# Designing a small binder for a nucleoside phosphorylase

Let's begin with an asparagine on a strand of our target, the pyrimidine/purine nucleoside phosphorylase from Nitrosomonadales. Its amide can both donate and accept hydrogen bonds, and it lies right beside a patch of phenylalanines. Our binder has 75 residues, and we mutate it variant by variant, always from the running best. Every structure and binding outcome here comes from computation, not measurement.

The target: MSDRIDNVSVGKKANVFFDGKCVSHSVFFPDGSRKTVGVVLPHSKLTFNVGTPELMEISGGTCQVRIAGESGFKTYAEGSSFSVAANGSFDIHTDADAVHYVCSFG

The starting binder: SLAEYERRLRRLLDMLEQLVAAGVDDPAEYFEIWQELMRLRRAGESDPEQRALAEEYLSRLKAVFKKHGIEPGPP

Computed backbone of the complex, before any changes:
């Protein structure tokens, strides 16, 4: 699959979380739906609390993720994905490499 | 106290409505409100009255987010 998302508008102001350890931009499709395209910087240990269901697709790097309610951390590398239920949470840990992702909502 | 717990939840709703009315488009402001709501929800989870109140306010905040097209969910 292409390493680009086509035919979107991009929110100019970045989403900045945890003092810059996670940064993303919202992209908006013609049908009004939104995704975010972002990065988690190296050596980060972050917890995200979500509202709507989310699909996190890893587009670069490798991270360790623990989804609330599951027994432990699992490895997610480029080409893998994980889902978080509505009102759920996940911990994401990065090592030496930044982790790139696309997040879908809904 | 339950009254104090509700005042903290109400403050979050008030802050959200103020940001919306001001037309704030900085996701970090909305993220902070969401994170604090989750903290309060966790703090009250072992108390049935606080838990019920937190769920009520969660529903109310979500309605404001939805009405104004704001997605509080990171990342």
């Amino acid at each position: 699959m292409s390493d680009r998302i086509d035919n979107v508008s991009v929110g100019k102001k970045a989403n900045v979380f945890f003092d810059g350890k996670c940064v993303s931009h919202s992209v908006f499709f013609p049908d009004g739906s939104r995704k975010t395209v972002g990065v988690v910087l190296p050596h980060s240990k972050l917890t995200f609390n979500v509202g709507t269901p989310e699909l996190m697709e890893i587009s670069g790097g490798t991270c360790q993720v623990r989804i609330a309610g599951e027994s432990g951390f699992k490895t997610y590398a480029e080409g893998s994905s994980f889902s978080v239920a509505a009102n759920g949470s996940f911990d994401i840990h990065t090592d030496a490499d930044a982790v790139h992702y696309v997040c879908s909502f809904g | 106290s339950l009254a104090e717990y509700e005042r903290r939840l109400r403050r979050l709703l008030d802050m959200l409505e103020q940001l919306v009315a001001a037309g704030v488009d900085d996701p970090a402001e909305y993220f902070e409100i969401w994170q604090e709501l989750m903290r309060l929800r966790r703090a009250g989870e072992s108390d049935p009255e606080q838990r019920a109140l937190a769920e009520e306010y969660l529903s109310r905040l979500k309605a404001v987010f939805k009405k104004h097209g704001i997605e509080p969910g990171p990342p």

## 1. R39→E

We reverse a charge on the binder's second helix, where R39 has no lasting contact with the target. With R39→E, the binder is predicted to hold the target about as firmly. The glutamate finds no partner either, which probably explains the indifference. We keep the starting design.

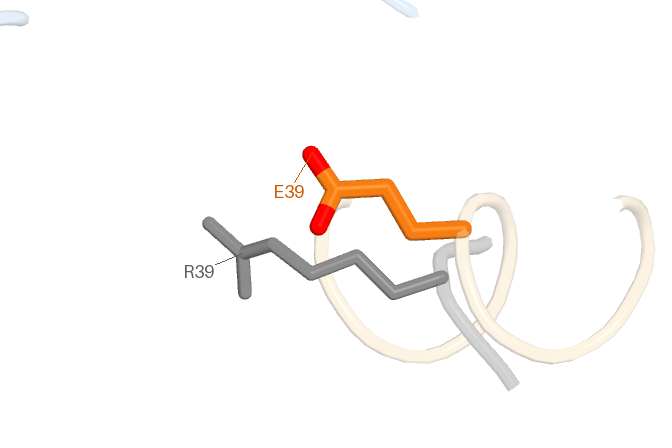
R39→E has no target residue near enough to draw; close-ups show old side chains in gray, new ones in orange and the target in blue. Throughout, dashed lines are the polar contacts of just the one model drawn; only those that persist from model to model count as bonds in the text.

## 2. P75→M

The binder's last residue, P75, lies against target F48, M56, F90 and Y101, with backbone hydrogen bonds to S24 and T36. For the P75→M variant, the predicted strength of binding persists. Methionine covers the same residues and keeps the S24 bond, though not the T36 one. This largely nonpolar spot seems to accept either side chain, and proline stays.

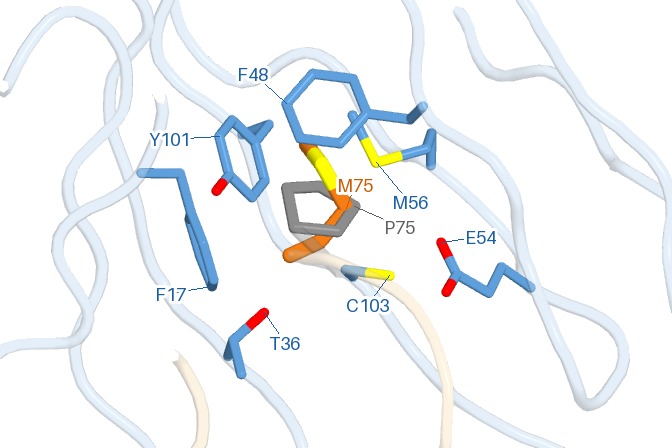
P75→M among target F17, T36, F48, E54, M56, Y101 and C103.

## 3. P27→E, R39→E, P74→A

Binder P27, early in helix 2, rests on target N15; R39 has no partner; and P74, in the tail, meets target F17, F48 and N49. Engineered into the running best, these mutations greatly tighten predicted binding.

E27 still rests on N15, while A74 now lies against target F105. Binder F31 reaches target F48, and binder E71 packs against and hydrogen-bonds to target T52. Removing a rigid proline may let the tail settle better, but we cannot divide the credit, beyond noting that R39→E did little alone. All three mutations go forward.

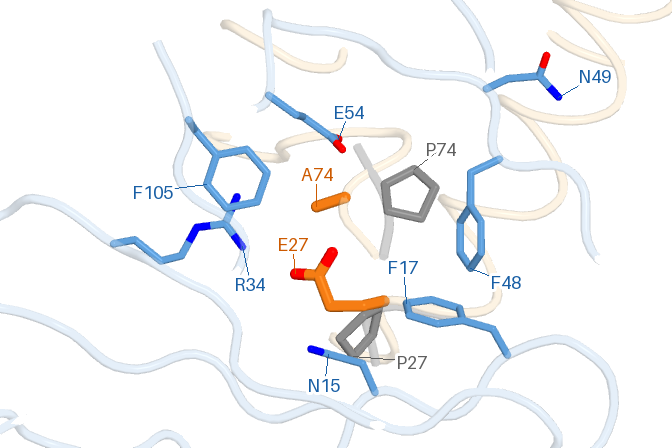
P74→A and P27→E with target N15, F17, R34, F48, N49, E54 and F105.

## 4. R41→E, P72→Q, A74→G

Binder R41 only grazes target N87, P72 brushes target G51, and A74 leans on target F105. Consider this trio, which is predicted to worsen binding sharply. No reliable bound arrangement emerges. Trading proline and alanine for glutamine and glycine may leave the tail too floppy, although the charge reversal could also matter.

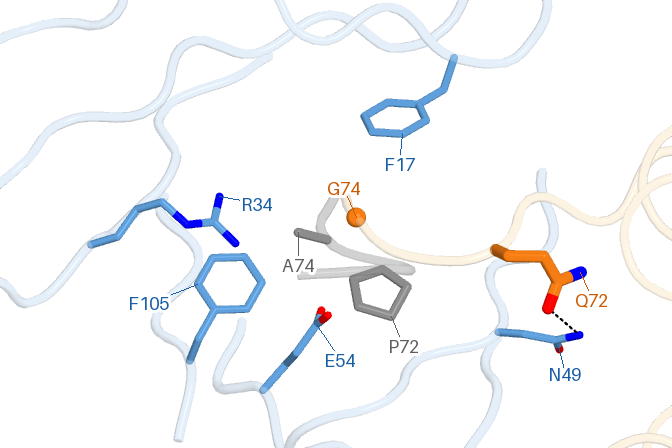
A74→G and P72→Q near target F17, R34, N49, E54 and F105.

## 5. D26→S, A74→R, P75→I

Binder D26 skims target K13. In the tail, A74 meets target F105, and P75 now nestles among target F48, E54, Y101, C103 and F105. When it comes to these mutations, predicted binding gets much worse.

S26 has no steady partner, and I75 still finds nonpolar company. R74 keeps touching F105 but brings its positive charge close to target R34, while binder E71 lets go of target T52. Repulsion is a plausible culprit, though it isn't tested alone.

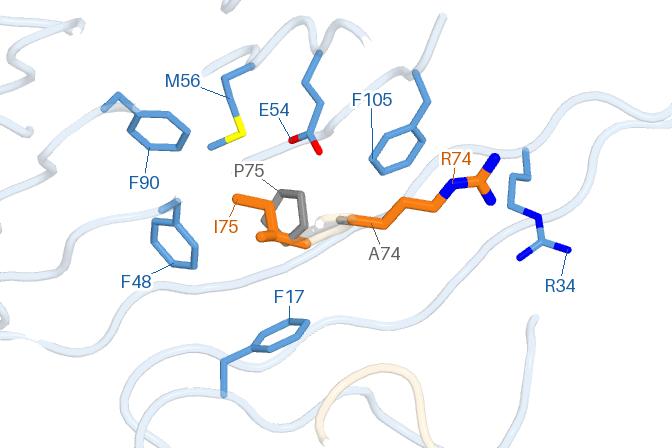
P75→I and A74→R with target F17, R34, F48, E54, M56, F90 and F105.

## 6. F31→L, W34→Y, Q35→N

Here is the contact face of helix 2. Binder F31 sits against target F17, F18 and F48. W34 covers target N49, V50 and G51 and bonds to the backbone of N49, our opening asparagine. Q35 bonds to N49 and to the backbone of target T47.

This variant is expected to lose much of its affinity, and the model cannot place it with confidence. Each replacement is smaller, so the helix may no longer reach its partners.

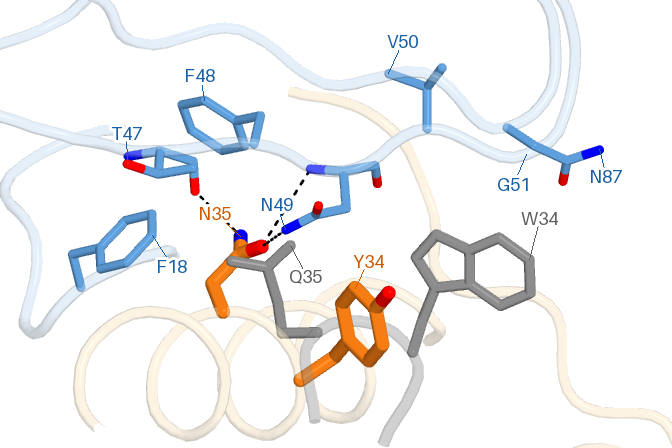
Q35→N and W34→Y beside target F18, T47, F48, N49, V50, G51 and N87.

## 7. D25→W, F31→W, R41→S

Binder D25 forms a salt bridge with target K13, F31 occupies the phenylalanine patch, and R41 grazes target N87. With these mutations, the binder is predicted to hold the target less firmly.

W25 and S41 make no lasting contact, though binder D26 takes over the salt bridge. W31 keeps the patch and bonds to the backbone of target N49, while binder W34 loses its own bond there. The binder's hydrogen bonds to target N87 and T52 also go. Perhaps the larger ring displaces its neighbours, but the other mutations may contribute.

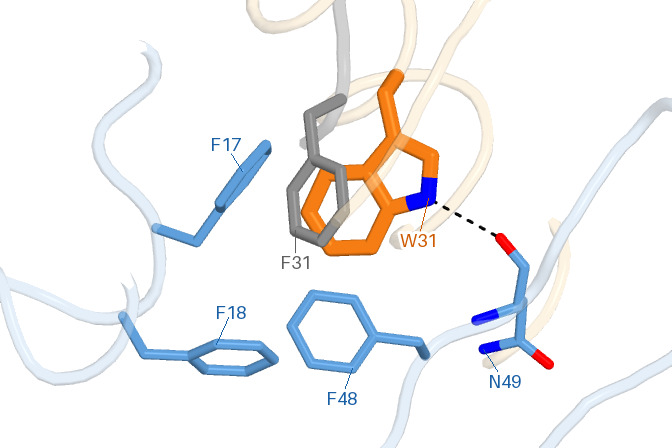
F31→W against target F17, F18, F48 and N49.

## 8. A28→P

Binder A28, on helix 2, lightly brushes target V16 and F17. For the A28→P variant, the predicted strength of binding shrinks. Proline brushes only V16. Farther off, binder Q35 stops packing on target N49, and binder E71 leaves target T52. A small shift of the helix could be responsible, though the local contacts explain little.

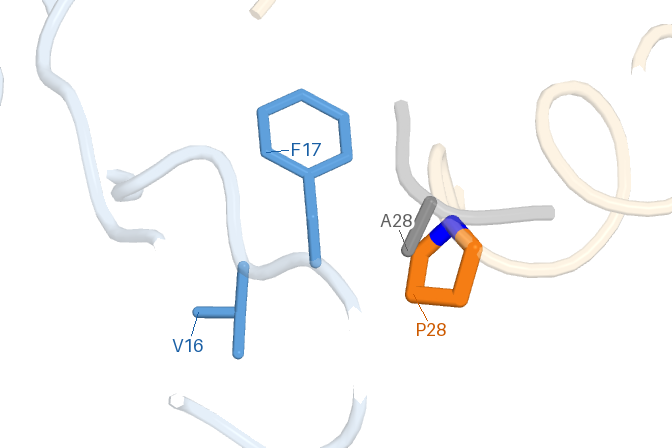
A28→P next to target V16 and F17.

## 9. F31→L

Now we change only the binder ring that meets target F17, F18 and F48. Engineered into the running best, F31→L severely loosens predicted binding, leaving no trustworthy model of the complex. Leucine is hydrophobic too, so the patch probably wants more than grease: it seems to need a broad, flat aromatic face.

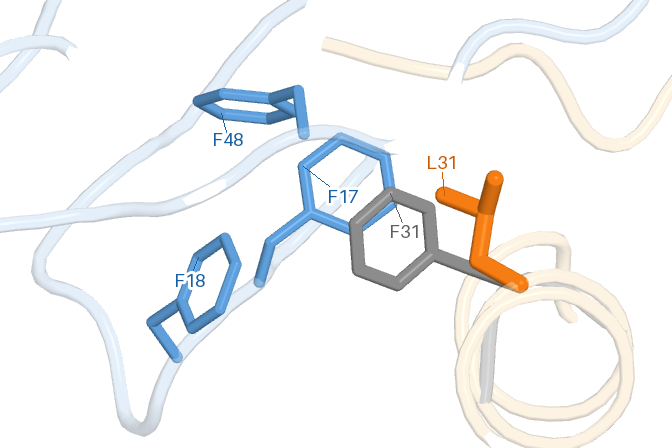
F31→L, overlaid on the running best's pose, with target F17, F18 and F48.

## 10. F31→L, Q35→L, P75→L

Leucine replaces binder F31 in the phenylalanine patch, Q35 at target T47 and N49, and P75 beside target Y101. Consider this combination, which is predicted to worsen binding greatly. The binder's placement is again uncertain. A leucine side chain cannot make glutamine's hydrogen bonds, but F31→L suffices for such a loss, so we learn little about the others.

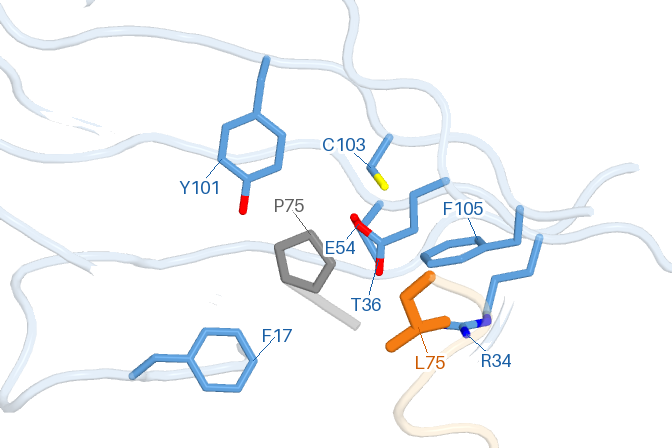
P75→L, overlaid on the running best's pose, with target F17, R34, T36, E54, Y101, C103 and F105.

## 11. A28→F, F31→Y, Q35→M

Binder A28 skims target V16 and F17, F31 fills the patch, and Q35 bonds to target T47 and N49. When it comes to these mutations, predicted binding gets far worse, with no dependable bound structure. Tyrosine keeps the ring, but we cannot tell whether its hydroxyl, the bulk at 28 or the missing amide at 35 does the harm.

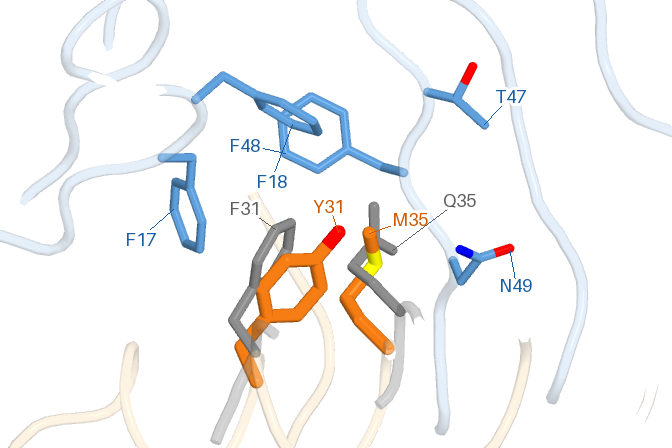
F31→Y and Q35→M near target F17, F18, T47, F48 and N49.

## 12. A28→I, P72→A, P75→K

Binder A28 and P72 make glancing contacts, with target V16 and F17 and with G51 respectively, while P75 sits among the target's aromatic rings. This variant is expected to lose affinity.

Yet I28 packs against target F17, A72 brushes G51 and T52, and K75 forms a salt bridge with target E54. Lysine does give up target C103, F105 and the T36 bond, and losing two prolines may loosen the tail. A new salt bridge is no guarantee of progress.

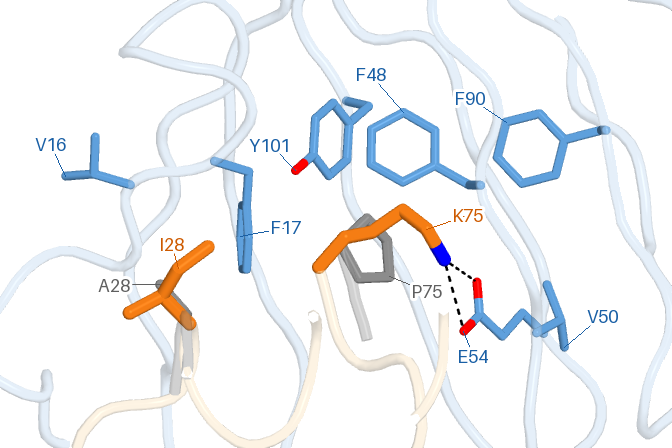
P75→K and A28→I with target V16, F17, F48, V50, E54, F90 and Y101.

## 13. F31→V, Q35→S, M38→T

Along binder helix 2, F31 meets the phenylalanines, Q35 bonds to target T47 and N49, and M38 lies against target N49 and N87. With these mutations, the binder is predicted to hold the target far less firmly, and it finds no convincing seat. All three side chains shorten, and valine and threonine suit helices poorly, so both reach and shape may suffer.

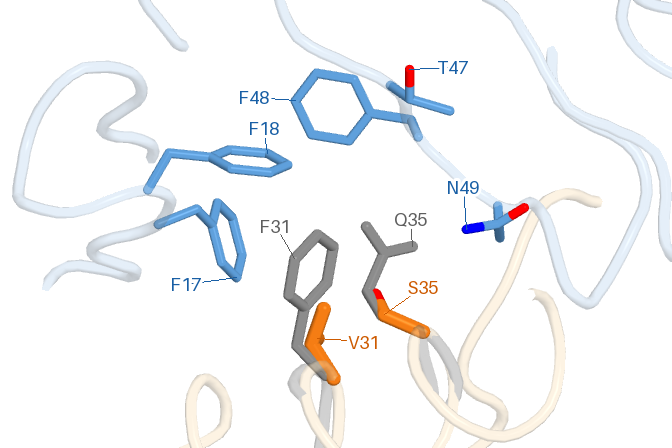
F31→V and Q35→S, overlaid on the running best's pose, with target F17, F18, T47, F48 and N49.

## 14. F31→P

We return to the binder ring facing target F17, F18 and F48. For the F31→P variant, the predicted strength of binding shrinks drastically, and the complex cannot be modelled reliably. As with leucine, the lost aromatic face is a likely cause, and proline may also distort the helix.

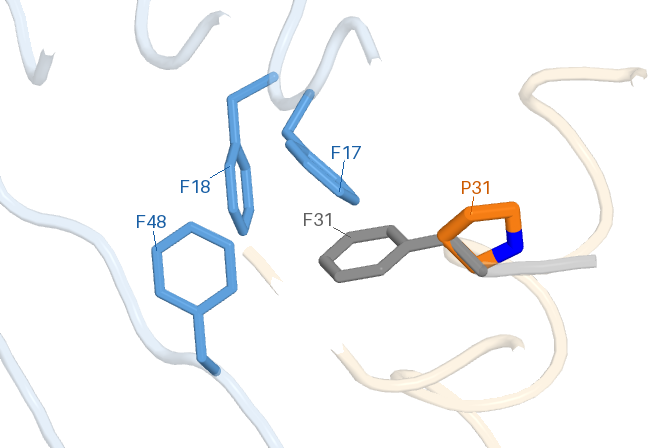
F31→P beside target F17, F18 and F48.

## 15. L37→F

Binder L37, on helix 2, has no steady contact with the target. Engineered into the running best, L37→F tightens predicted binding.

F37 has no target partner either. The gains appear on helix 3, where binder L58 now meets target N87 and binder K62 bonds to the backbone of target G51. The larger side chain may adjust how the binder's helices sit together. We carry it forward.

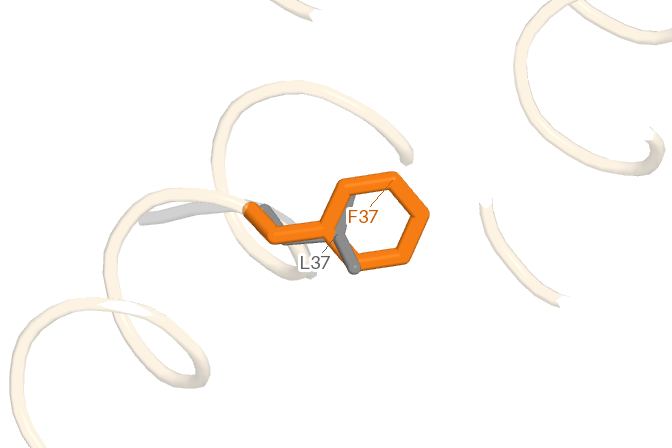
L37→F, with no target residue close enough to draw.

## 16. A28→P, R42→K, K62→E

Binder A28 brushes target V16 and F17, R42 hydrogen-bonds to target N49, and K62 bonds to target N87 and the backbone of G51. Consider these mutations, which are predicted to worsen binding greatly.

P28 packs on V16, K42 keeps the N49 bond, and E62 keeps N87 but loses G51, perhaps because glutamate cannot donate to a backbone carbonyl. Binder L58 leaves target N87, and P75 leaves target F105. A28→P was already unfavorable alone, so K62→E need not bear all the blame.

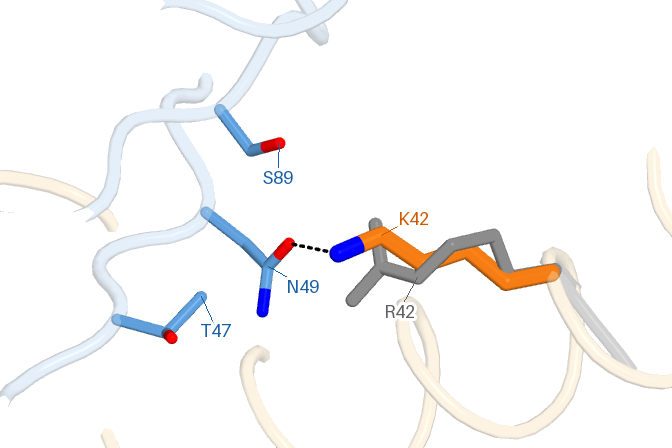
R42→K with target T47, N49 and S89.

## What this target wants

The overall best is variant 15, carrying P27→E, L37→F, R39→E and P74→A. It is predicted to bind far better than the start, with a confidently modelled interface.

Its sequence: SLAEYERRLRRLLDMLEQLVAAGVDDEAEYFEIWQEFMELRRAGESDPEQRALAEEYLSRLKAVFKKHGIEPGAP

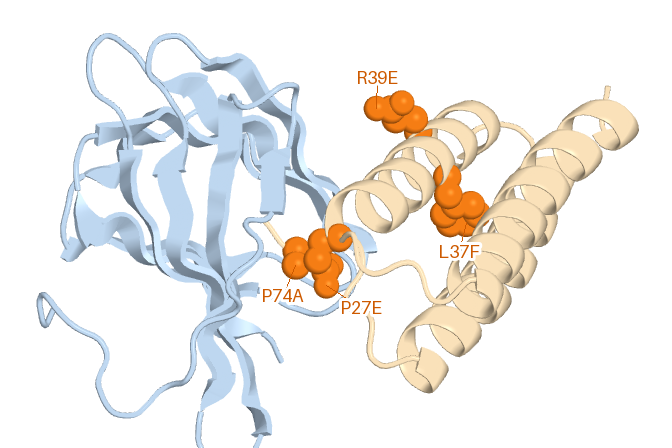
The final complex, target in pale blue and binder in pale orange, with side chains changed from the start as orange spheres.

The predictions favor phenylalanine at binder position 31, against target F17, F18 and F48. Around target N49, they favor keeping W34, Q35, M38 and R42, long side chains that offer packing or hydrogen bonds, although these were only changed in groups. Phenylalanine at 37 seems to help indirectly, bringing binder L58 to target N87 and the K62 donor to target G51.

At the edges, the favored design pairs binder E27 with target R34 in a salt bridge and binder E71 with target T52. It keeps a small A74 against target F105 and a nonpolar residue at 75, whose backbone bonds to target S24.

The predictions argue most clearly against losing the aromatic ring at 31 or placing proline at 28. More tentatively, they disfavor shortening the side chains around target N49, loosening the tail, putting a positive charge near target R34, or reversing the charge at binder position 62.